A nanobody against a Streptomyces matrixin family metalloprotease

The surface we are looking at belongs to a matrixin family metalloprotease from an unclassified Streptomyces. Our nanobody covers strands bearing tryptophan, isoleucine and leucine, the loops beside them, and a histidine on a nearby helix.

Here is the target: MYDDARRHAIAAWSGRGLRKIRFPEDDAARIADLEWADVNRTDGEWRNVGGAWIGLPGTDTLALNSAYVGRGKKHGNKADRRQIAAHELGHALGFCHKDPARGGPTLMAPRLRDGAANGWPTARDRRNYKALWG

And here is the starting binder: EVQLVESGGGLVQAGGSLRLSCAASGFTISGYTLTWYRQAPGKEREWVAAIDSFDFIKYADSVKGRFTISRDNSKNTVYLQMNSLKPEDTAVYYCNVERRSIYRPDENYWGQGTQVTVSS

Modelled complex:
């Protein structure tokens, strides 16, 4: 359903010197398979969650939640969807939340409004990528 | 202090069933990924079933359709229902709790293990 946001997230973490991790289109080698899911939930752990990374053995699943990013929802615009998808893929790459007030702009800010609104890795994100992946 | 205590292992005939329990204390399991692993003699430890905090579930191919993972947050316990058991399911089964925290450092805890032996 959210193909634009998914393509953006892959592009965001695949360019501008970010070439250590490849994102398979089908059966390419990686530590874990990457899967995308669409959900529409407001209950339990989904409350106020626009997207989520679900890290299970052998598979990372990135979910976009139509309850908050669907058509007509507060975050149901292209830019917010892109930013959320790229943020969640950052978790699959091993990045925790980071505080932009303590180290500068980052896609990995806990709240959407505090993150990189254009949905692209910042200089901080690129440094963290290099530190983790080489 | 975090503790994980597995129970429910034992000896069972092929085709039989066992239900493993992993009771947690010192933390609330609702925010964690819970994984059952097993290790047979002379083999590496392998995962068999996992459930995350959003209730997404995954099974290893070797146990799909026979094993069911579940959790009961009110009892702070995760379960593995093992049906149609085969001799190759013989192993020590371990409960693992992992928090891949989006807010704090990863946490990784293991239980002591419980032996499952399936006789032919």
């Amino acid at each position: 359903m959210y193909d634009d946001a998914r393509r953006h997230a892959i592009a965001a973490w695949s360019g501008r010197g970010l070439r250590k991790i490849r994102f398979p289109e089908d059966d390419a080698a990686r530590i874990a398979d990457l899967e995308w899911a669409d959900v529409n939930r407001t209950d339990g752990e989904w409350r106020n969650v626009g997207g989520a990374w679900i890290g299970l053995p052998g598979t990372d699943t990135l979910a976009l939640n139509s309850a908050y990013v669907g058509r007509g929802k507060k975050h149901g615009n292209k830019a917010d969807r892109r930013q959320i998808a790229a943020h969640e893929l950052g978790h699959a790459l091993g990045f925790c939340h980071k505080d932009p007030a303590r180290g500068g702009p980052t896609l990995m800010a806990p709240r959407l409004r505090d993150g990189a609104a254009n949905g692209w890795p910042t200089a901080r994100d690129r440094r963290n990528y290099k530190a983790l992946w080489g | 202090e975090v503790q994980l205590v597995e129970s429910g292992g034992g000896l069972v005939q092929a085709g039989g069933s066992l239900r493993l329990s992993c009771a947690a204390s010192g933390f609330t399991i609702s925010g964690y990924t819970l994984t059952w692993y097993r290790q047979a003699p002379g083999k590496e430890r392998e995962w068999v079933a996992a459930i995350d905090s959003f209730d997404f579930i995954k099974y290893a191919d070797s146990v799909k359709g026979r094993f069911t993972i579940s959790r009961d947050n009110s009892k702070n316990t995760v379960y593995l229902q093992m049906n149609s058991l085969k001799p190759e399911d013989t192993a020590v089964y371990y409960c693992n709790v992992e928090r891949r925290s989006i807010y704090r450092p990863d946490e990784n805890y293991w239980g002591q293990g419980t032996q499952v032996t399936v006789s032919s």

All structures and outcomes here are predicted rather than measured, so real binding may differ. Numbering runs sequentially along each chain, without an antibody scheme. Each trial makes several swaps in the template, the best binder so far.

Trial 1 is F54K+I102L. The binder's F54, in CDR2, rests against target E45, W46 and A52, while its I102, in CDR3, meets target H91 and H97. The variant ranks worse. It cannot be placed reliably, so we can only suspect that lysine suits that largely nonpolar patch poorly.

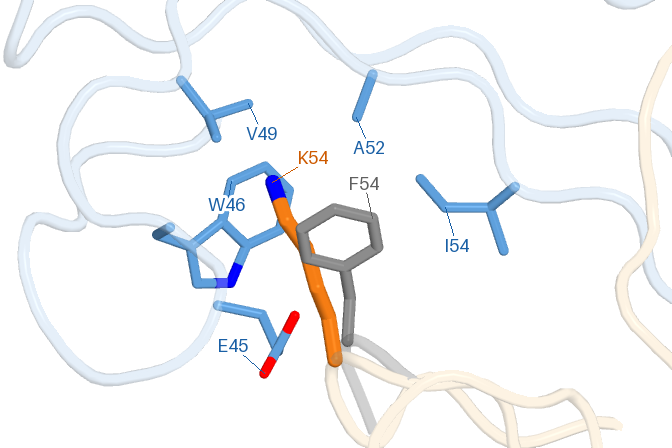
F54K on the earlier pose, near target E45, W46 and A52, with the old side chain gray, the new one orange and target residues blue. Only one of the repeated predictions is pictured each time, with dashes for its possible hydrogen bonds; some don't hold up in repeat predictions, and the text doesn't count them.

Trial 2, A50F+F54K+I57W+I102S, changes those positions again, plus A50, against target P57, and I57, which grazes target L56. It ranks far lower. No dependable pose emerges, though crowding by the larger rings may contribute.

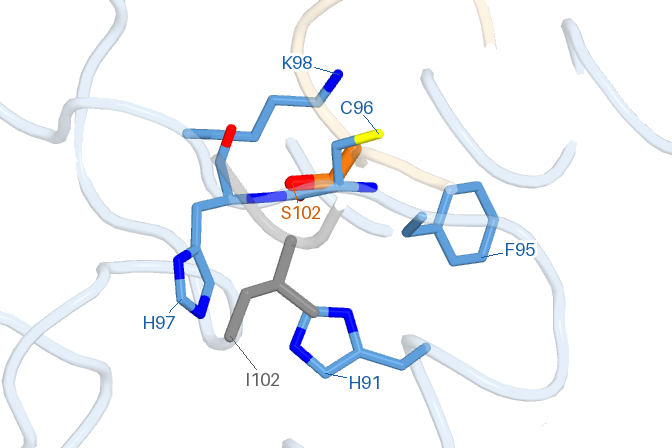
I102S laid onto the earlier pose, near target H91 and H97.

Trial 3 is S53R+I102K+Y103D. S53 only brushes target E45, while I102 and Y103 both lean on target H97. This design ranks better and becomes the template. R53 forms a salt bridge with target E45, K102 keeps isoleucine's contacts, and D103 hydrogen-bonds to target H97. The added polar pairings plausibly explain the gain.

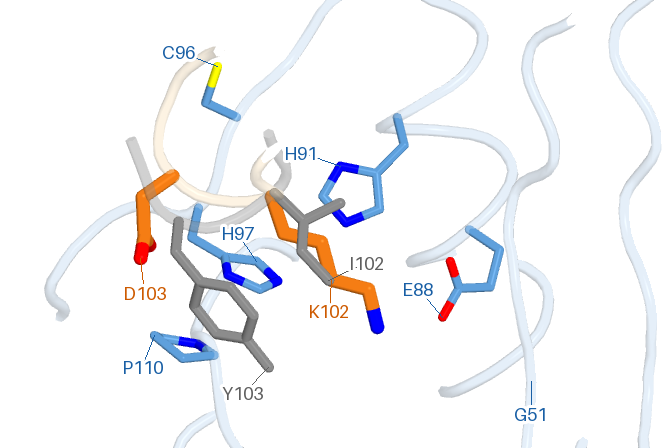
I102K+Y103D beside target H91, C96 and H97.

Trial 4 reworks CDR2 with D52E+F54L+I57R+K58E. D52 and F54 touch target I54, I57 lies near target L56, and K58 hydrogen-bonds to target T59. The set is predicted to weaken binding greatly. With the binder's placement uncertain, contacts cannot tell us why.

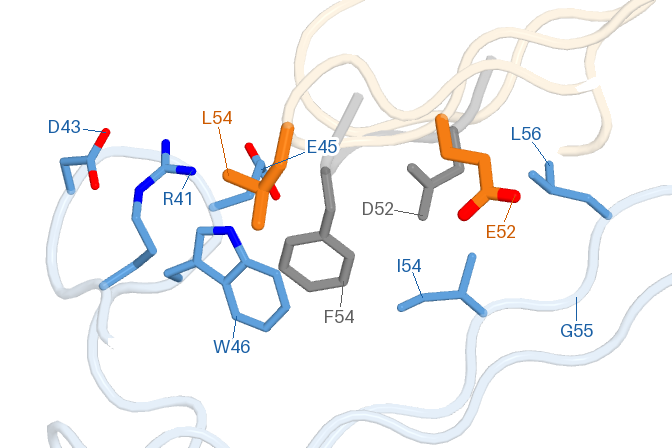
F54L+D52E laid onto the earlier pose, near target W46, I54 and L56.

Trial 5 is D52I+F54L+F56L+R104E. The three CDR2 residues share target I54, F56 also reaches target A37 and W46, and R104 has no steady partner. The result ranks far worse. There is no trustworthy pose, but leucines may cover this surface less well than rings.

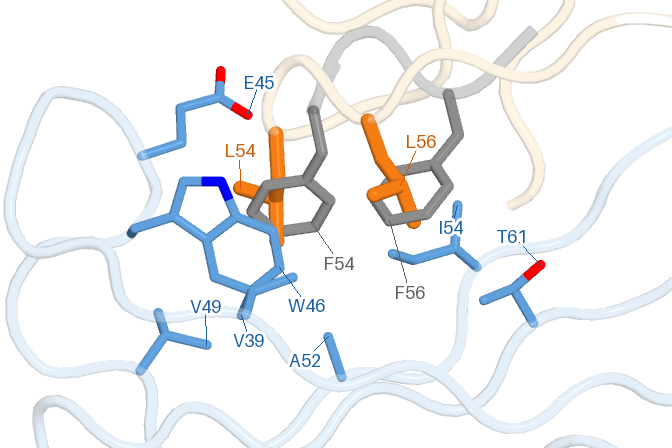
F54L+F56L with target W46, A52 and I54.

Trial 6 brings G31T+T33L+F56W+S101E. In CDR1, G31 and T33 skim target E45 and L56, respectively. F56 sits as before, and S101 makes no lasting contact. The variant ranks higher, so we carry these swaps forward. T31 and L33 remain peripheral, and W56 lies against target I54 and T61. E101 now touches target W53, F95 and C96 and hydrogen-bonds to target H91. K102 gains a backbone hydrogen bond to target G94, while D103 loses its bond to target H97. Glutamate's reach is a likely benefit, though we cannot separate it from the other swaps.

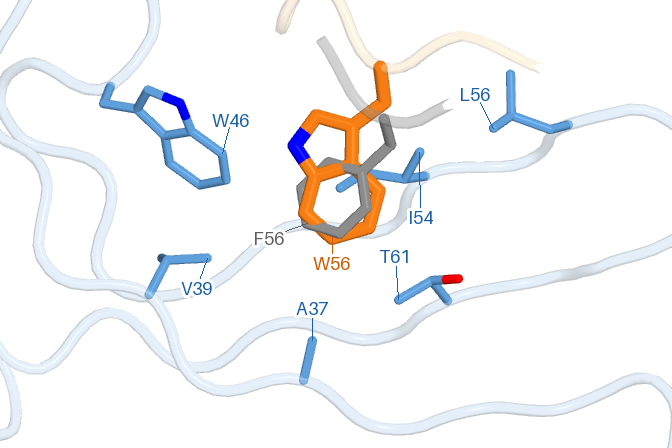
F56W among target W46, I54 and T61.

Trial 7, S30R+D55E, changes a CDR1 and a CDR2 residue, neither in steady contact. It is predicted to strengthen binding and gives us the next template. R30 joins R53 in pairing with target E45, while E55 stays unengaged. That suggests this acidic spot welcomes more positive charge.

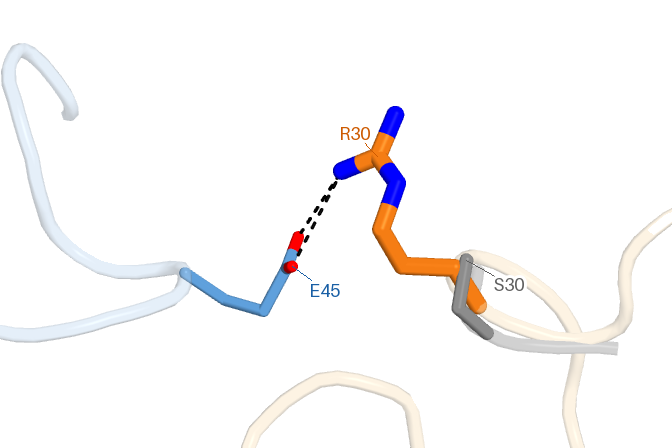
S30R next to target E45.

Trial 8 is L33A+D52P+R100F+E101D. L33 skims target G55 and L56, and D52 touches target I54. R100 lies on target W53 and hydrogen-bonds to the backbone of target L56, while E101 bonds to target H91. This combination ranks far lower. The binder shifts, F100 and D101 merely graze target C96, and CDR3 loses its backbone bonds to target G94. Aspartate may be too short, and phenylalanine's side chain cannot donate a hydrogen bond.

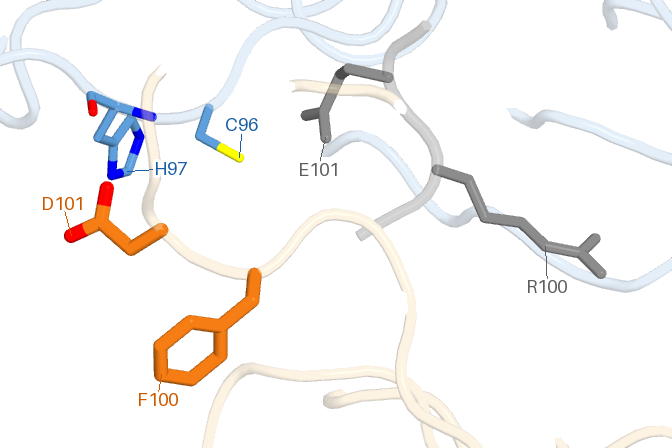
E101D+R100F near target C96 and H97, with the old binder laid onto the new pose.

In trial 9, R30I+D52N+R104K, the outgoing residues contact target E45, I54 and C96, respectively. The design is predicted to bind much more weakly. I30 cannot form the salt bridge, N52 moves to target L56, and K104 has no steady contact. Losing the charge pair probably matters, although R100 also loses its bond to target L56.

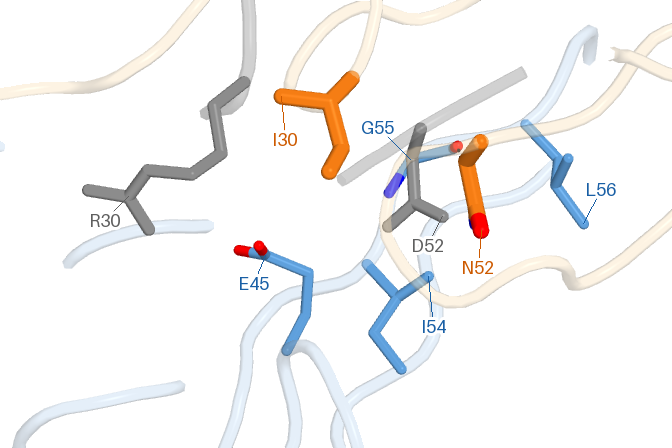
D52N+R30I with target E45, I54 and L56.

Trial 10, R100Y+E101F+K102W, puts aromatics into CDR3, where the old residues hydrogen-bond to target L56, H91 and G94, respectively. It ranks far worse. Y100 still lies on target W53, but F101 disengages, W102 makes only glancing contact, and neighboring D103 loses its bonds to the target backbone. Bulk seems a poor substitute for those polar links.

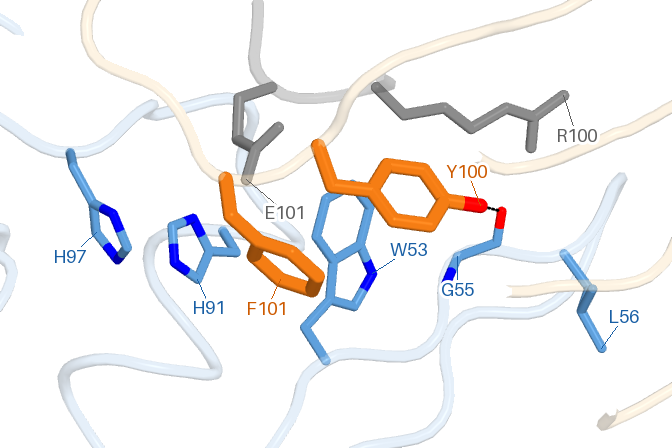
E101F+R100Y near target W53, L56 and H91, with the old binder laid onto the new pose.

Trial 11 is R30S+T31G+R53S+F54L. Both arginines pair with target E45, T31 has no steady partner, and F54 covers target E45, W46, V49 and A52. Binding is predicted to weaken sharply. The salt bridges vanish, and L54 gives up target V49 and A52, though it gains a backbone hydrogen bond to target W46. Lost charge and reduced coverage could both contribute.

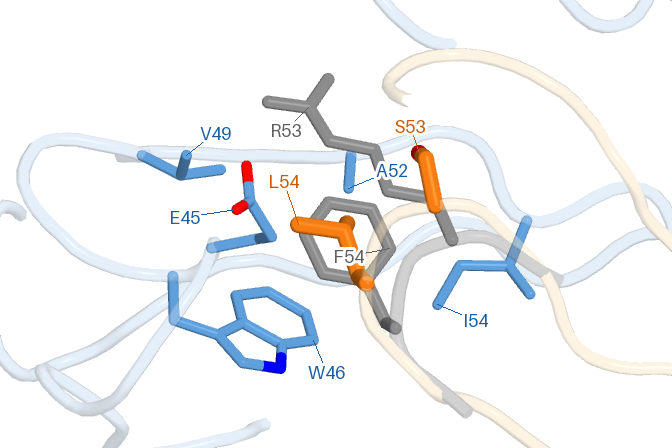
F54L+R53S beside target E45, W46, V49 and A52.

Trial 12 is E101R+D103F. E101 bonds to target H91, while D103 bonds to the backbone of target G94 and C96 and forms a salt bridge with target K98. The pair ranks lower. R101 just brushes target C96, and F103 rests on target K98 with no charge to offer. This region appears to prefer the acids.

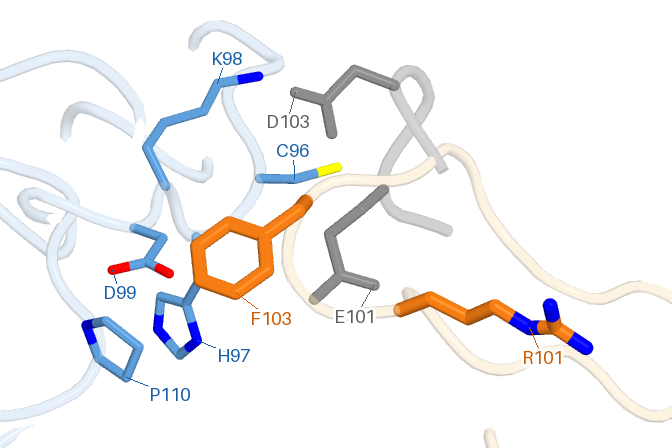
D103F+E101R near target C96 and K98, with the old binder laid onto the new pose.

Trial 13, L33E+F54M+R100M, replaces the leucine skimming target L56, the ring on target W46 and the arginine on target W53. It ranks much worse. No reliable pose is found, so the cause stays open.

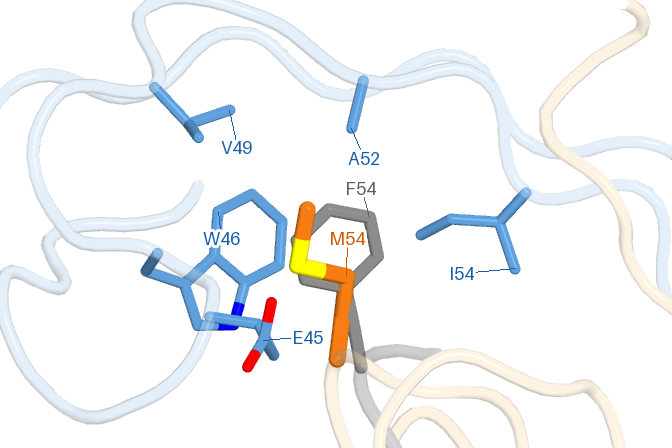
F54M with target W46, V49 and A52.

Trial 14 is D52S+F54L+E101K+R104P, at residues touching target I54, W46, H91 and C96, respectively. This variant is predicted to bind more weakly. S52 and K101 make only light contact, P104 has no steady partner, and L54 again misses target V49 and A52. W56 touches more of the target, apparently without making up for the loosened CDR3.

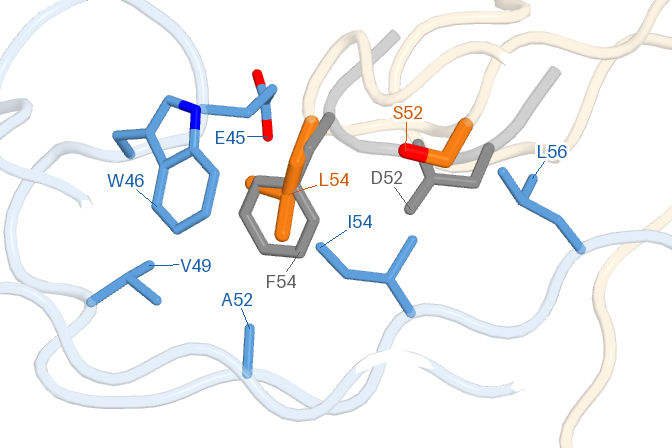
F54L+D52S near target W46, I54 and L56.

Trial 15 is L33M+F54Y+R100K+D103N. L33 grazes target L56, F54 and R100 lie on target W46 and W53, and D103 pairs with target K98. It ranks worse. M33, Y54 and K100 all sit against the target, but K100 lacks arginine's bond to target L56, and N103 only skims target H97. Even conservative swaps seem to disturb the polar contacts.

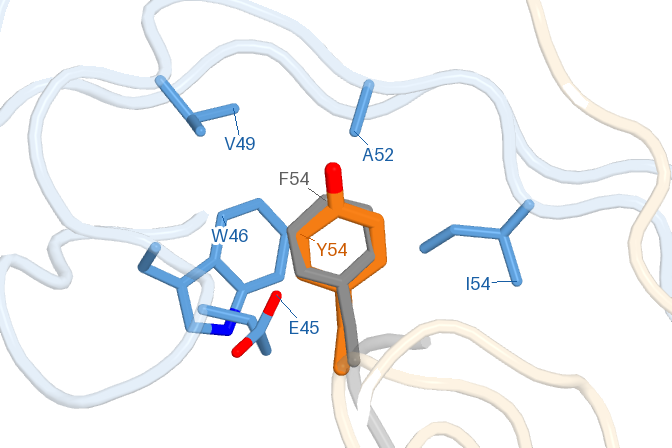
F54Y among target E45, W46, A52 and I54.

The best design is therefore the template from trial 7, carrying S30R+G31T+T33L+S53R+D55E+F56W+S101E+I102K+Y103D. It ranks far better than the start, and its interface is predicted with moderate confidence.

Here is its sequence: EVQLVESGGGLVQAGGSLRLSCAASGFTIRTYLLTWYRQAPGKEREWVAAIDRFEWIKYADSVKGRFTISRDNSKNTVYLQMNSLKPEDTAVYYCNVERREKDRPDENYWGQGTQVTVSS

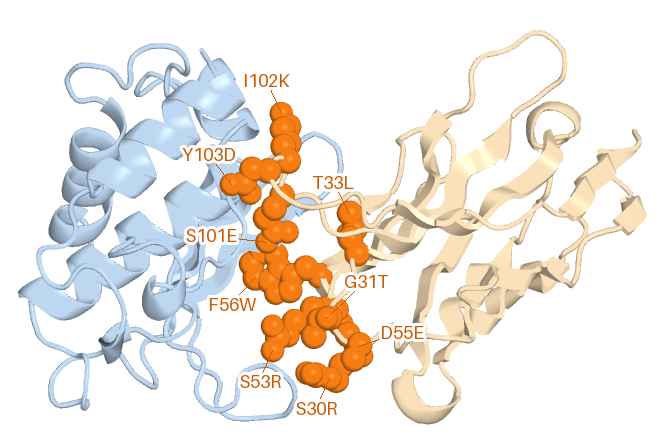
The whole final complex, with the target pale blue, the binder pale orange and side chains that differ from the start as orange spheres.

So what does this target want? No swap is tested alone, so our reading of each position is an inference. The predictions favor arginines at binder positions 30 and 53, both reaching target E45. They favor aromatic cover from CDR2, with phenylalanine at 54 against target W46 and tryptophan at 56 against target I54. Alongside these, the binder's D52 meets target I54, and its W47, A50 and K58 surround target P57.

In CDR3, the predictions favor arginine at 100 for target W53 and L56, glutamate at 101 for target H91, and aspartate at 103 for target K98, with the backbone at 102 and 103 bonded to target G94. They disfavor sets of swaps that remove those arginines, replace the binder's D52 or F54, fill CDR3 with aromatics, or shorten, neutralize or reverse the charge of its acids.